Substitutions in a minibinder against a tail protein

The target is a tail protein, possibly a single domain of it: MSLTYITRDGDTLDYIAWKQYGAATTAIVNALLAANFGLADLGPVLSAGVSVVLPTIDADTKKATTQEVTLWT

The starting minibinder is: MSEKEVLEKIRHLTITFDENGNAMPKSLDGYSEDEKRIIFIGIRELRRIMRRTGRMPSKAENKRIFKRAFREWAARNS

Modelled complex:
Amino acid sequence: MSLTYITRDGDTLDYIAWKQYGAATTAIVNALLAANFGLADLGPVLSAGVSVVLPTIDADTKKATTQEVTLWT
Amino acid sequence: MSEKEVLEKIRHLTITFDENGNAMPKSLDGYSEDEKRIIFIGIRELRRIMRRTGRMPSKAENKRIFKRAFREWAARNS
Repeated sequence: MSLTYITRDGDTLDYIAWKQYGAATTAIVNALLAANFGLADLGPVLSAGVSVVLPTIDADTKKATTQEVTLWT
Repeated sequence: MSEKEVLEKIRHLTITFDENGNAMPKSLDGYSEDEKRIIFIGIRELRRIMRRTGRMPSKAENKRIFKRAFREWAARNS
């Protein structure tokens, strides 16, 4: 049985990825899209009540570079 | 939770990059779940701009991006 998440208003796939897998890399977000046909058509910011399948994702998809910046100061 | 207080917390966020060059937060420790939602609304727009332009937005533009992200979240959660 697959894990699923029911969205709340203001969710993005990026947030869901971070919440479930601890990272929001492009690879993880793409895996979510591949597991959830038609989800991209709902727009970047989701309304509540959308069912999102949460596939198993390899730990190697969580890697980030060493480059770091801040947003504004 | 006010816009000013949330933006003050977000301004200190450290952004790192995945192997494809896409921005993501380094750590979200200390942010509430709603603050994380706001951050990722803003991160999505930041990624879109960086893909289009090839460059990190200016500091002023980043502030505008995350103000808009807060307001979008607030409109959905009012």

Every structure and outcome described here is a computed prediction, and none has been measured experimentally.

The first trial, L7→N/L46→I/F66→R, is predicted to be unfavorable for binding compared with the starting design, our initial reference. Binder L7 and F66 both lie against target W72, and F66 also covers target L71. N7 lets go and R66 keeps only the tryptophan, although I46 now reaches both target residues. Polar side chains probably suit this hydrophobic pair poorly, but the substitutions cannot be judged separately.

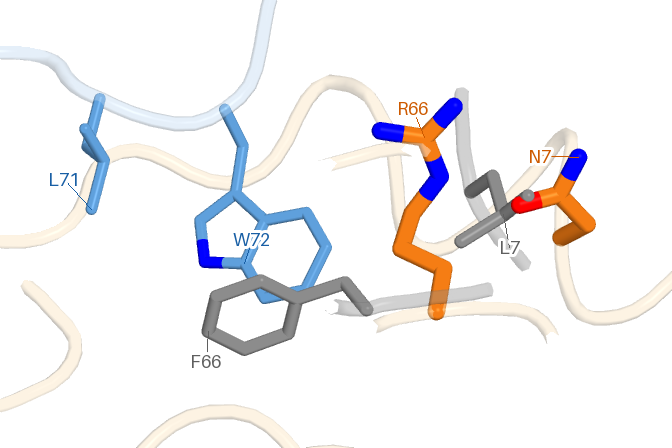
F66→R and L7→N near target L71 and W72, with old side chains in gray, new ones in orange and target residues in blue. Each close-up shows one of several predicted models, with close polar atoms joined by dashes; the text goes by what most predictions agree on, which may be fewer bonds.

R37→M is worth a look, because it is predicted to impair binding. In the binder's second helix, R37 makes a salt bridge to target D11 and a hydrogen bond to target Y15. Methionine stays against target G10 and Y15 and removes a like charge beside target R8, but here that apparently does not repay the lost polar bonds.

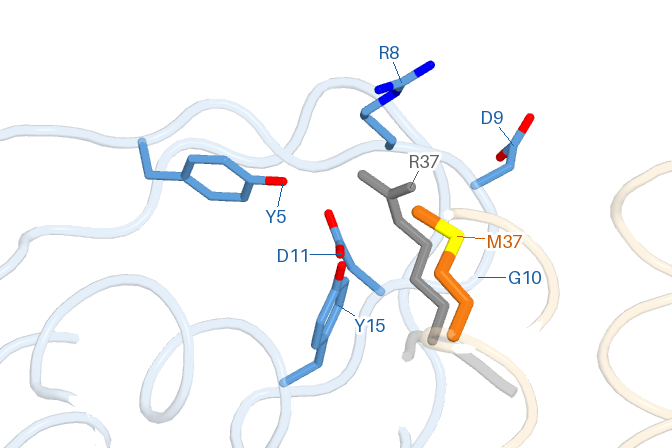
R37→M among target R8, G10, D11 and Y15.

The F40→L mutant is expected to bind far less avidly than the reference. One helical turn along from position 37, binder F40 nestles among target D14, Y15, W18 and A24. Leucine keeps the others but no longer reaches A24, which suggests that the site needs the length and flat face of the ring as well as its hydrophobicity.

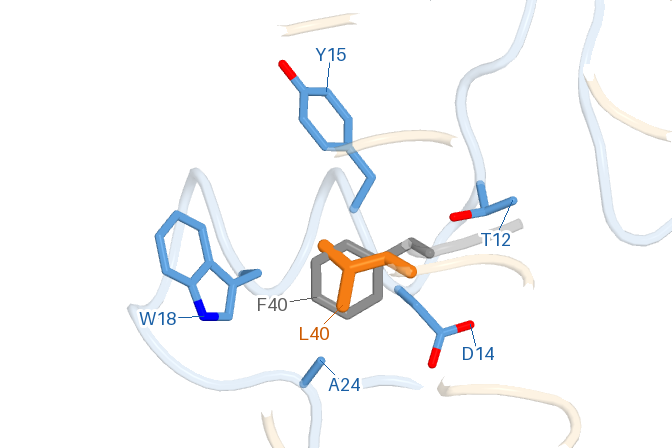
F40→L with target D14, Y15, W18 and A24.

For R11→F/S27→D/F40→Y, the predicted effect on binding is unfavorable. Y40 keeps the phenylalanine's neighbors, and D27 gives up only a glancing contact with target W18. F11 trades target T73 for L71 and a backbone hydrogen bond to W72, while binder L7 and I10 come off that tryptophan and binder P25 leaves target W18. The new ring may disturb the first helix's packing, though the tyrosine hydroxyl could also carry a cost.

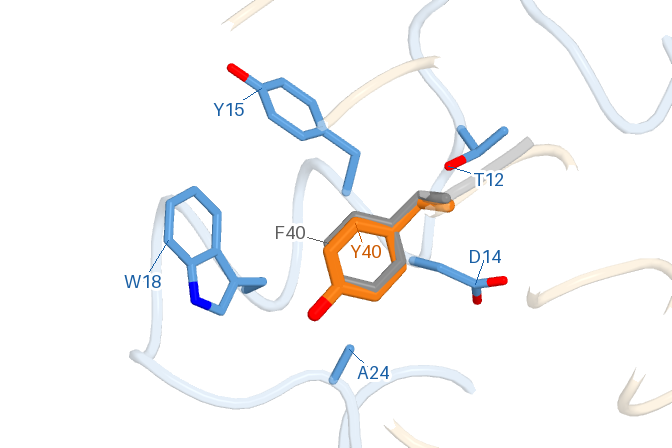
F40→Y beside target D14, Y15, W18 and A24.

E19→A/N22→D/I41→E deserves a look, because it weakens modelled binding. D22 adds contacts around target T25 and T26, but A19 loses target K63, and E41 sets a carboxylate against target V45 where isoleucine used to be. Charge on that nonpolar surface is one plausible cost, although the trial does not isolate it.

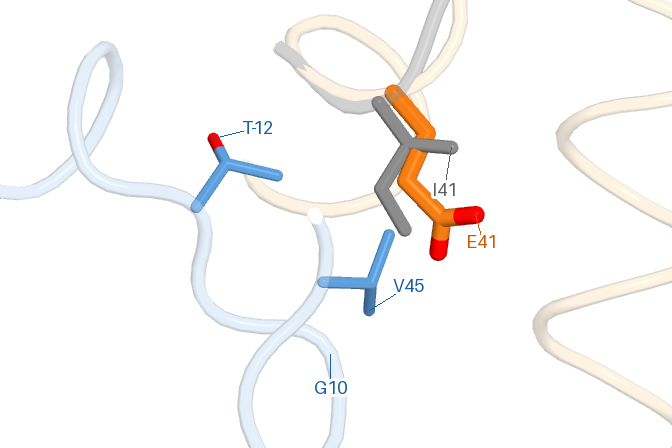
I41→E near target G10, T12 and V45.

The R11→I/I15→M/M24→W mutant is predicted to bind less avidly than the reference. I11 holds target W72 but loses T73, and M15 keeps its backbone pairing with target V69 without packing against it. W24, on the binder's second strand, spreads over target W18, A23, A24, T25 and T66. That wider footprint is not enough to improve the combination.

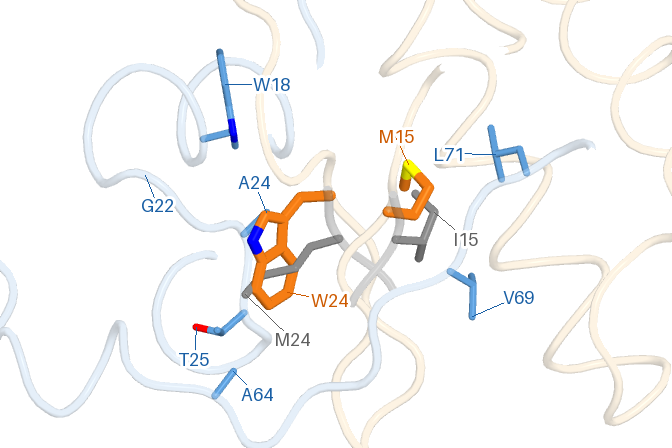
M24→W and I15→M with target W18, A24, T25, V69 and L71.

For F40→E, the predicted effect is strongly unfavorable for binding. The binder can no longer be placed reliably on the target, so there are no new contacts to read. Presumably a carboxylate both forfeits the ring's packing against target Y15 and W18 and is repelled by target D14.

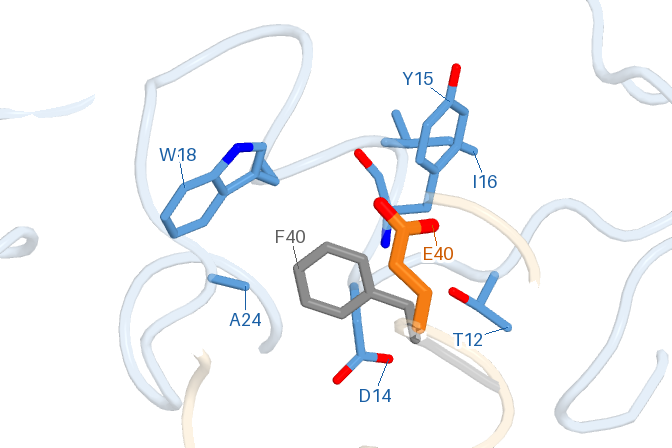
F40→E laid onto the reference pose, near target D14, Y15 and W18.

L13→F/E19→R/K59→L is of interest, because it is computed to impair binding. F13 still meets target L71 and L59 still meets target W72, so neither finds a new partner. R19 loses target K63 and only grazes T65, and binder I10 slips off target W72. No single cause stands out from these contacts.

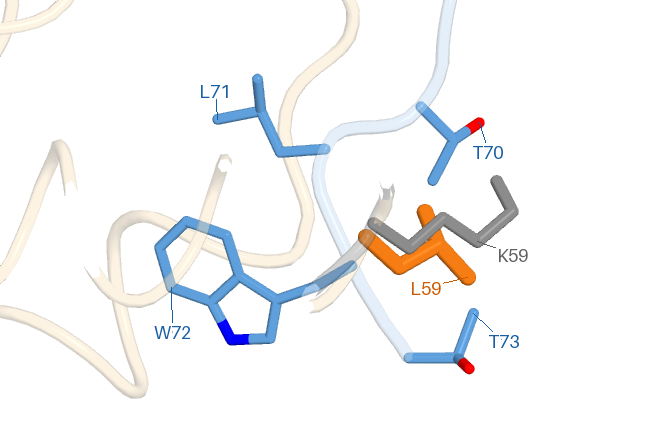
K59→L alongside target T70, L71, W72 and T73.

The T14→R/I15→L/M24→N mutant is expected to bind more avidly than the reference. R14 keeps the threonine's contact with target E68, now with a complementary charge, and extends to target T70. L15 preserves the backbone pairing with target V69 and the contact with L71. N24 leaves target T25 and A64 for A23 and A24, hydrogen bonding to the A24 backbone. Either polar substitution could be helping, and all three are carried into the new reference.

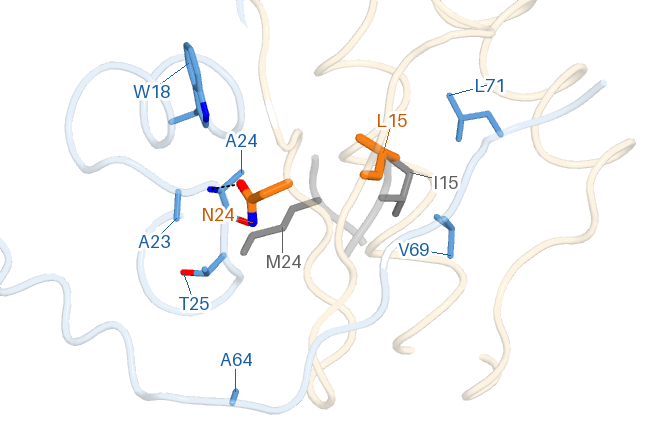
I15→L and M24→N with target A23, A24, T25, V69 and L71.

With F40→I/M56→P/R76→K, the predicted effect on binding is strongly unfavorable, and no dependable arrangement of the complex emerges. The replaced residues had touched the target around Y15 and W18, at V69 and at V45, respectively. Losing the F40 ring is the natural suspect, given the earlier single substitutions, but proline and lysine may contribute.

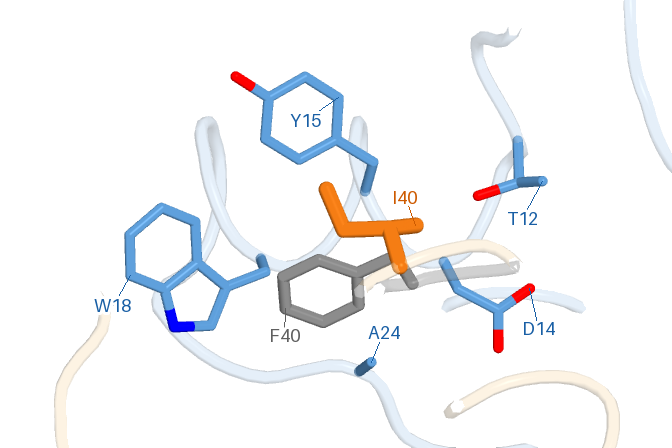
F40→I laid onto the reference pose, near target Y15, W18 and A24.

K63→P merits a look, because it reduces predicted binding. Proline touches target W72 just as the binder's lysine did, but binder L7 loses its hold on that ring. Proline lacks the amide hydrogen that a helix uses, so it may distort the third helix and loosen the cluster around the tryptophan.

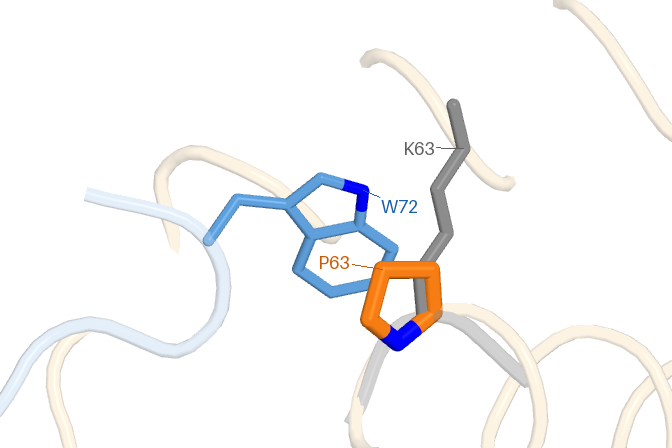
Binder K63→P next to target W72.

The L15→I/R37→M/I41→V mutant is predicted to bind more avidly than the reference, and replaces it. Position 15 returns to isoleucine with the same partners, and V41 draws back until it merely brushes target T12 and V45. M37 gives up the salt bridge to target D11 and lies along target R8 through D11 and Y15, removing a positive charge near target K19. R37→M alone was unfavorable in the starting design, so either its value depends on its surroundings or the accompanying substitutions outweigh its cost.

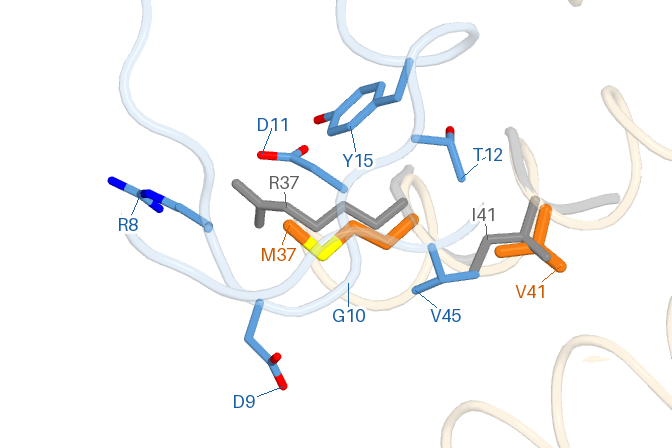
R37→M and I41→V with target R8, D9, D11, Y15 and V45.

For T16→V, the predicted effect on binding is favorable, and valine joins the reference. By now T16, in the binder's first strand, has lost its original hydrogen bonds to the target backbone and only skims target Q67 and E68. Valine rests against target T66, while binder E19 gains contact with target T65 and binder R47 with target V29. It probably helps to keep a branched, strand-favoring shape while shedding an idle hydroxyl.

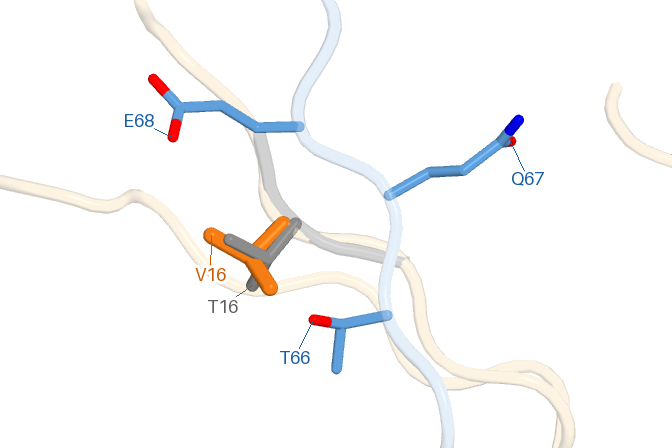
T16→V beside target T66, Q67 and E68.

N24→M is worth examining, because it sharply impairs predicted binding. The restored methionine touches target W18, A23 and T25, but cannot make asparagine's hydrogen bond to the target A24 backbone. Binder V16 also leaves target T66, and binder E19 loses its backbone pairing with target T65. This trial isolates the value of N24 in the current reference, where its short polar side chain may help seat the neighboring strand.

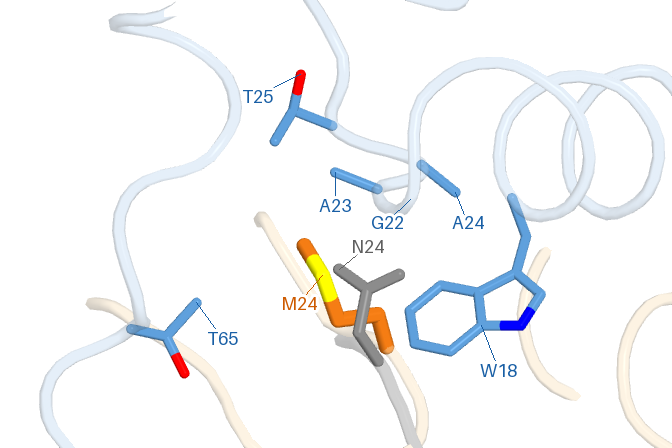
N24→M among target W18, A23, A24 and T25.

The R76→Y mutant is expected to bind less avidly than the reference. Near the end of the binder's third helix, R76 forms a salt bridge with target D9 and leans on target V45. Tyrosine hydrogen bonds to the V45 backbone and extends over target L46 and S47, but the salt bridge goes, as does binder M37's contact with D9. The charge pair seems to matter more than the added surface.

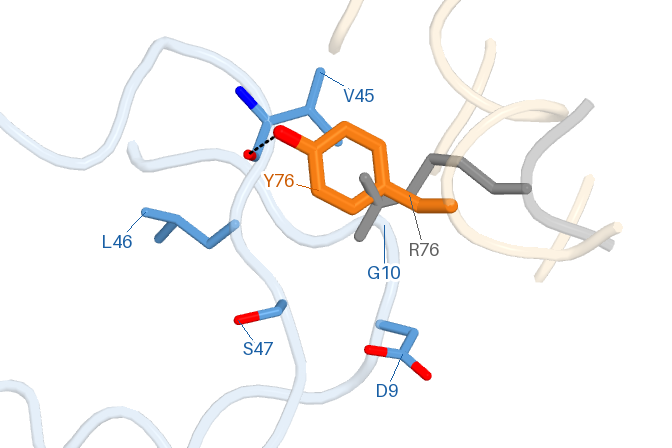
R76→Y with target D9, V45, L46 and S47.

For M56→Y, the computed effect on binding is unfavorable. This loop methionine has only a marginal contact with target Q67, and tyrosine finds no lasting partner. Binder E19 packs less against target T65 and binder R47 leaves target V29, so the cost may be indirect. The local contacts do not explain it.

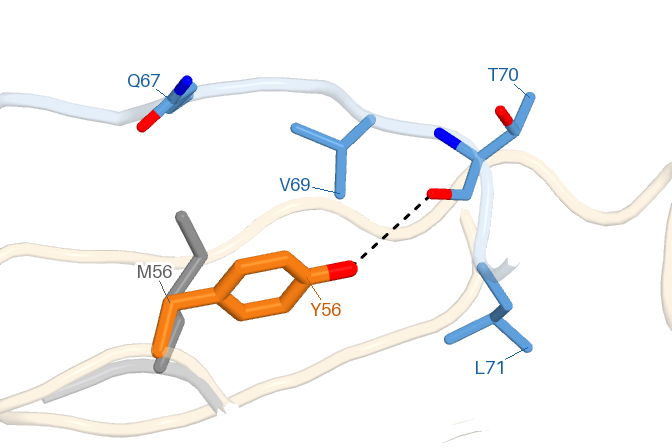
M56→Y near target Q67, V69, T70 and L71.

F17→M/R44→I/R76→S repays attention, because it greatly weakens modelled binding. M17 retains the backbone pairing with target Q67 and the contact with V69. I44 remains against target D14 and P44 and adds T12, but offers the aspartate no countercharge, while S76 loses the salt bridge to target D9. Removing both arginines near acidic residues is a plausible cause, though losing the F17 ring may matter too.

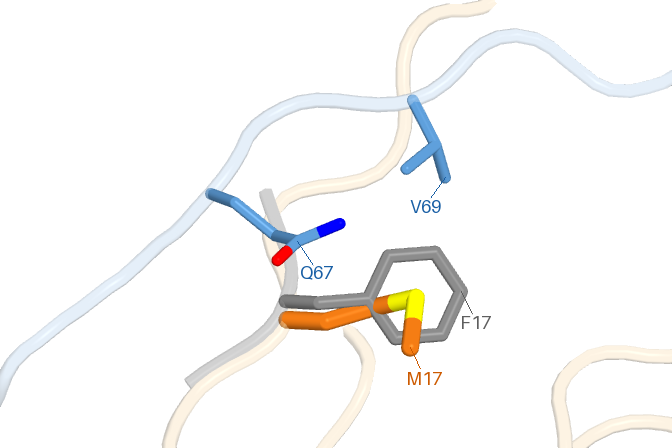
F17→M beside target Q67 and V69.

The L13→S/E19→T/F66→Y mutant is predicted to bind far less avidly than the reference. Position 13 stays at the fringe of the interface, T19 loses target A64 but adds a hydrogen bond to the T65 backbone, and Y66 still covers target L71 and W72. Binder I10 and R47 lose target W72 and V29, respectively. These modest shifts hardly account for so large a drop, though new hydroxyls near target L71 may spoil a hydrophobic environment.

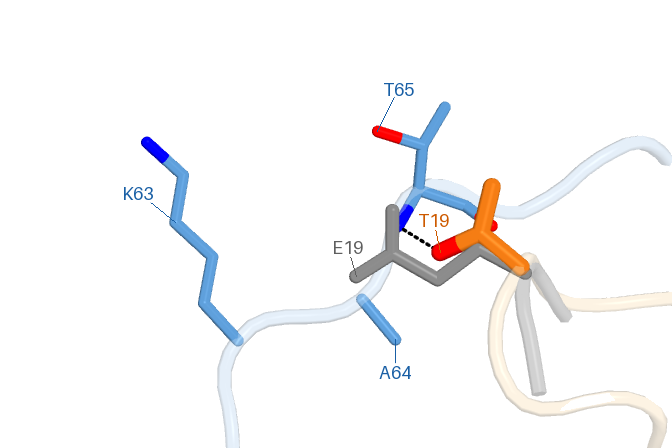
E19→T with target K63, A64 and T65.

The best design overall is the reference established by T16→V. It carries T14→R/T16→V/M24→N/R37→M/I41→V, has a confidently modelled interface, and is predicted to bind far better than the starting design.

Its sequence is: MSEKEVLEKIRHLRIVFDENGNANPKSLDGYSEDEKMIIFVGIRELRRIMRRTGRMPSKAENKRIFKRAFREWAARNS

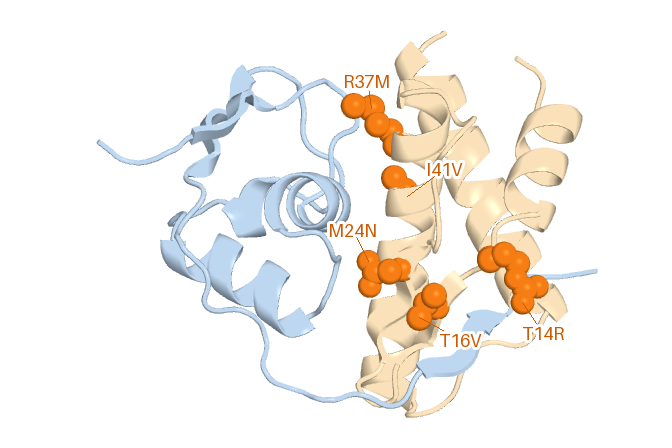
The whole final complex, with the target in pale blue, the binder in pale orange and side chains that differ from the start as orange spheres.

Against this target, the predictions favor phenylalanine at binder position 40, set against target Y15, W18 and A24. Leucine or glutamate alone is very costly there, and neither tyrosine nor isoleucine succeeds in combination. They also favor a largely nonpolar enclosure for target L71 and W72, built from binder L7, I10, I15 and F66 and flanked by the long side chains of R11, K59 and K63.

Along target T65 to V69, the preferred binder pairs backbone to backbone through I15, F17 and E19, with a small, branched, nonpolar valine at 16 and positive charges at 14 and 26 facing target E68. Binder position 24 does best with asparagine, bonded to the target A24 backbone, and position 76 with arginine, paired with target D9. The best design also keeps R44 and R47 near target D14, while its M37 and V41 are supported only as part of a combination.

The predictions argue against proline at binder position 63, bulky hydrophobic residues at 24 and, less certainly, new polar groups beside target L71, W72 or V45. They also discourage trading a well-placed hydrogen bond or salt bridge for a side chain that simply touches more of the target.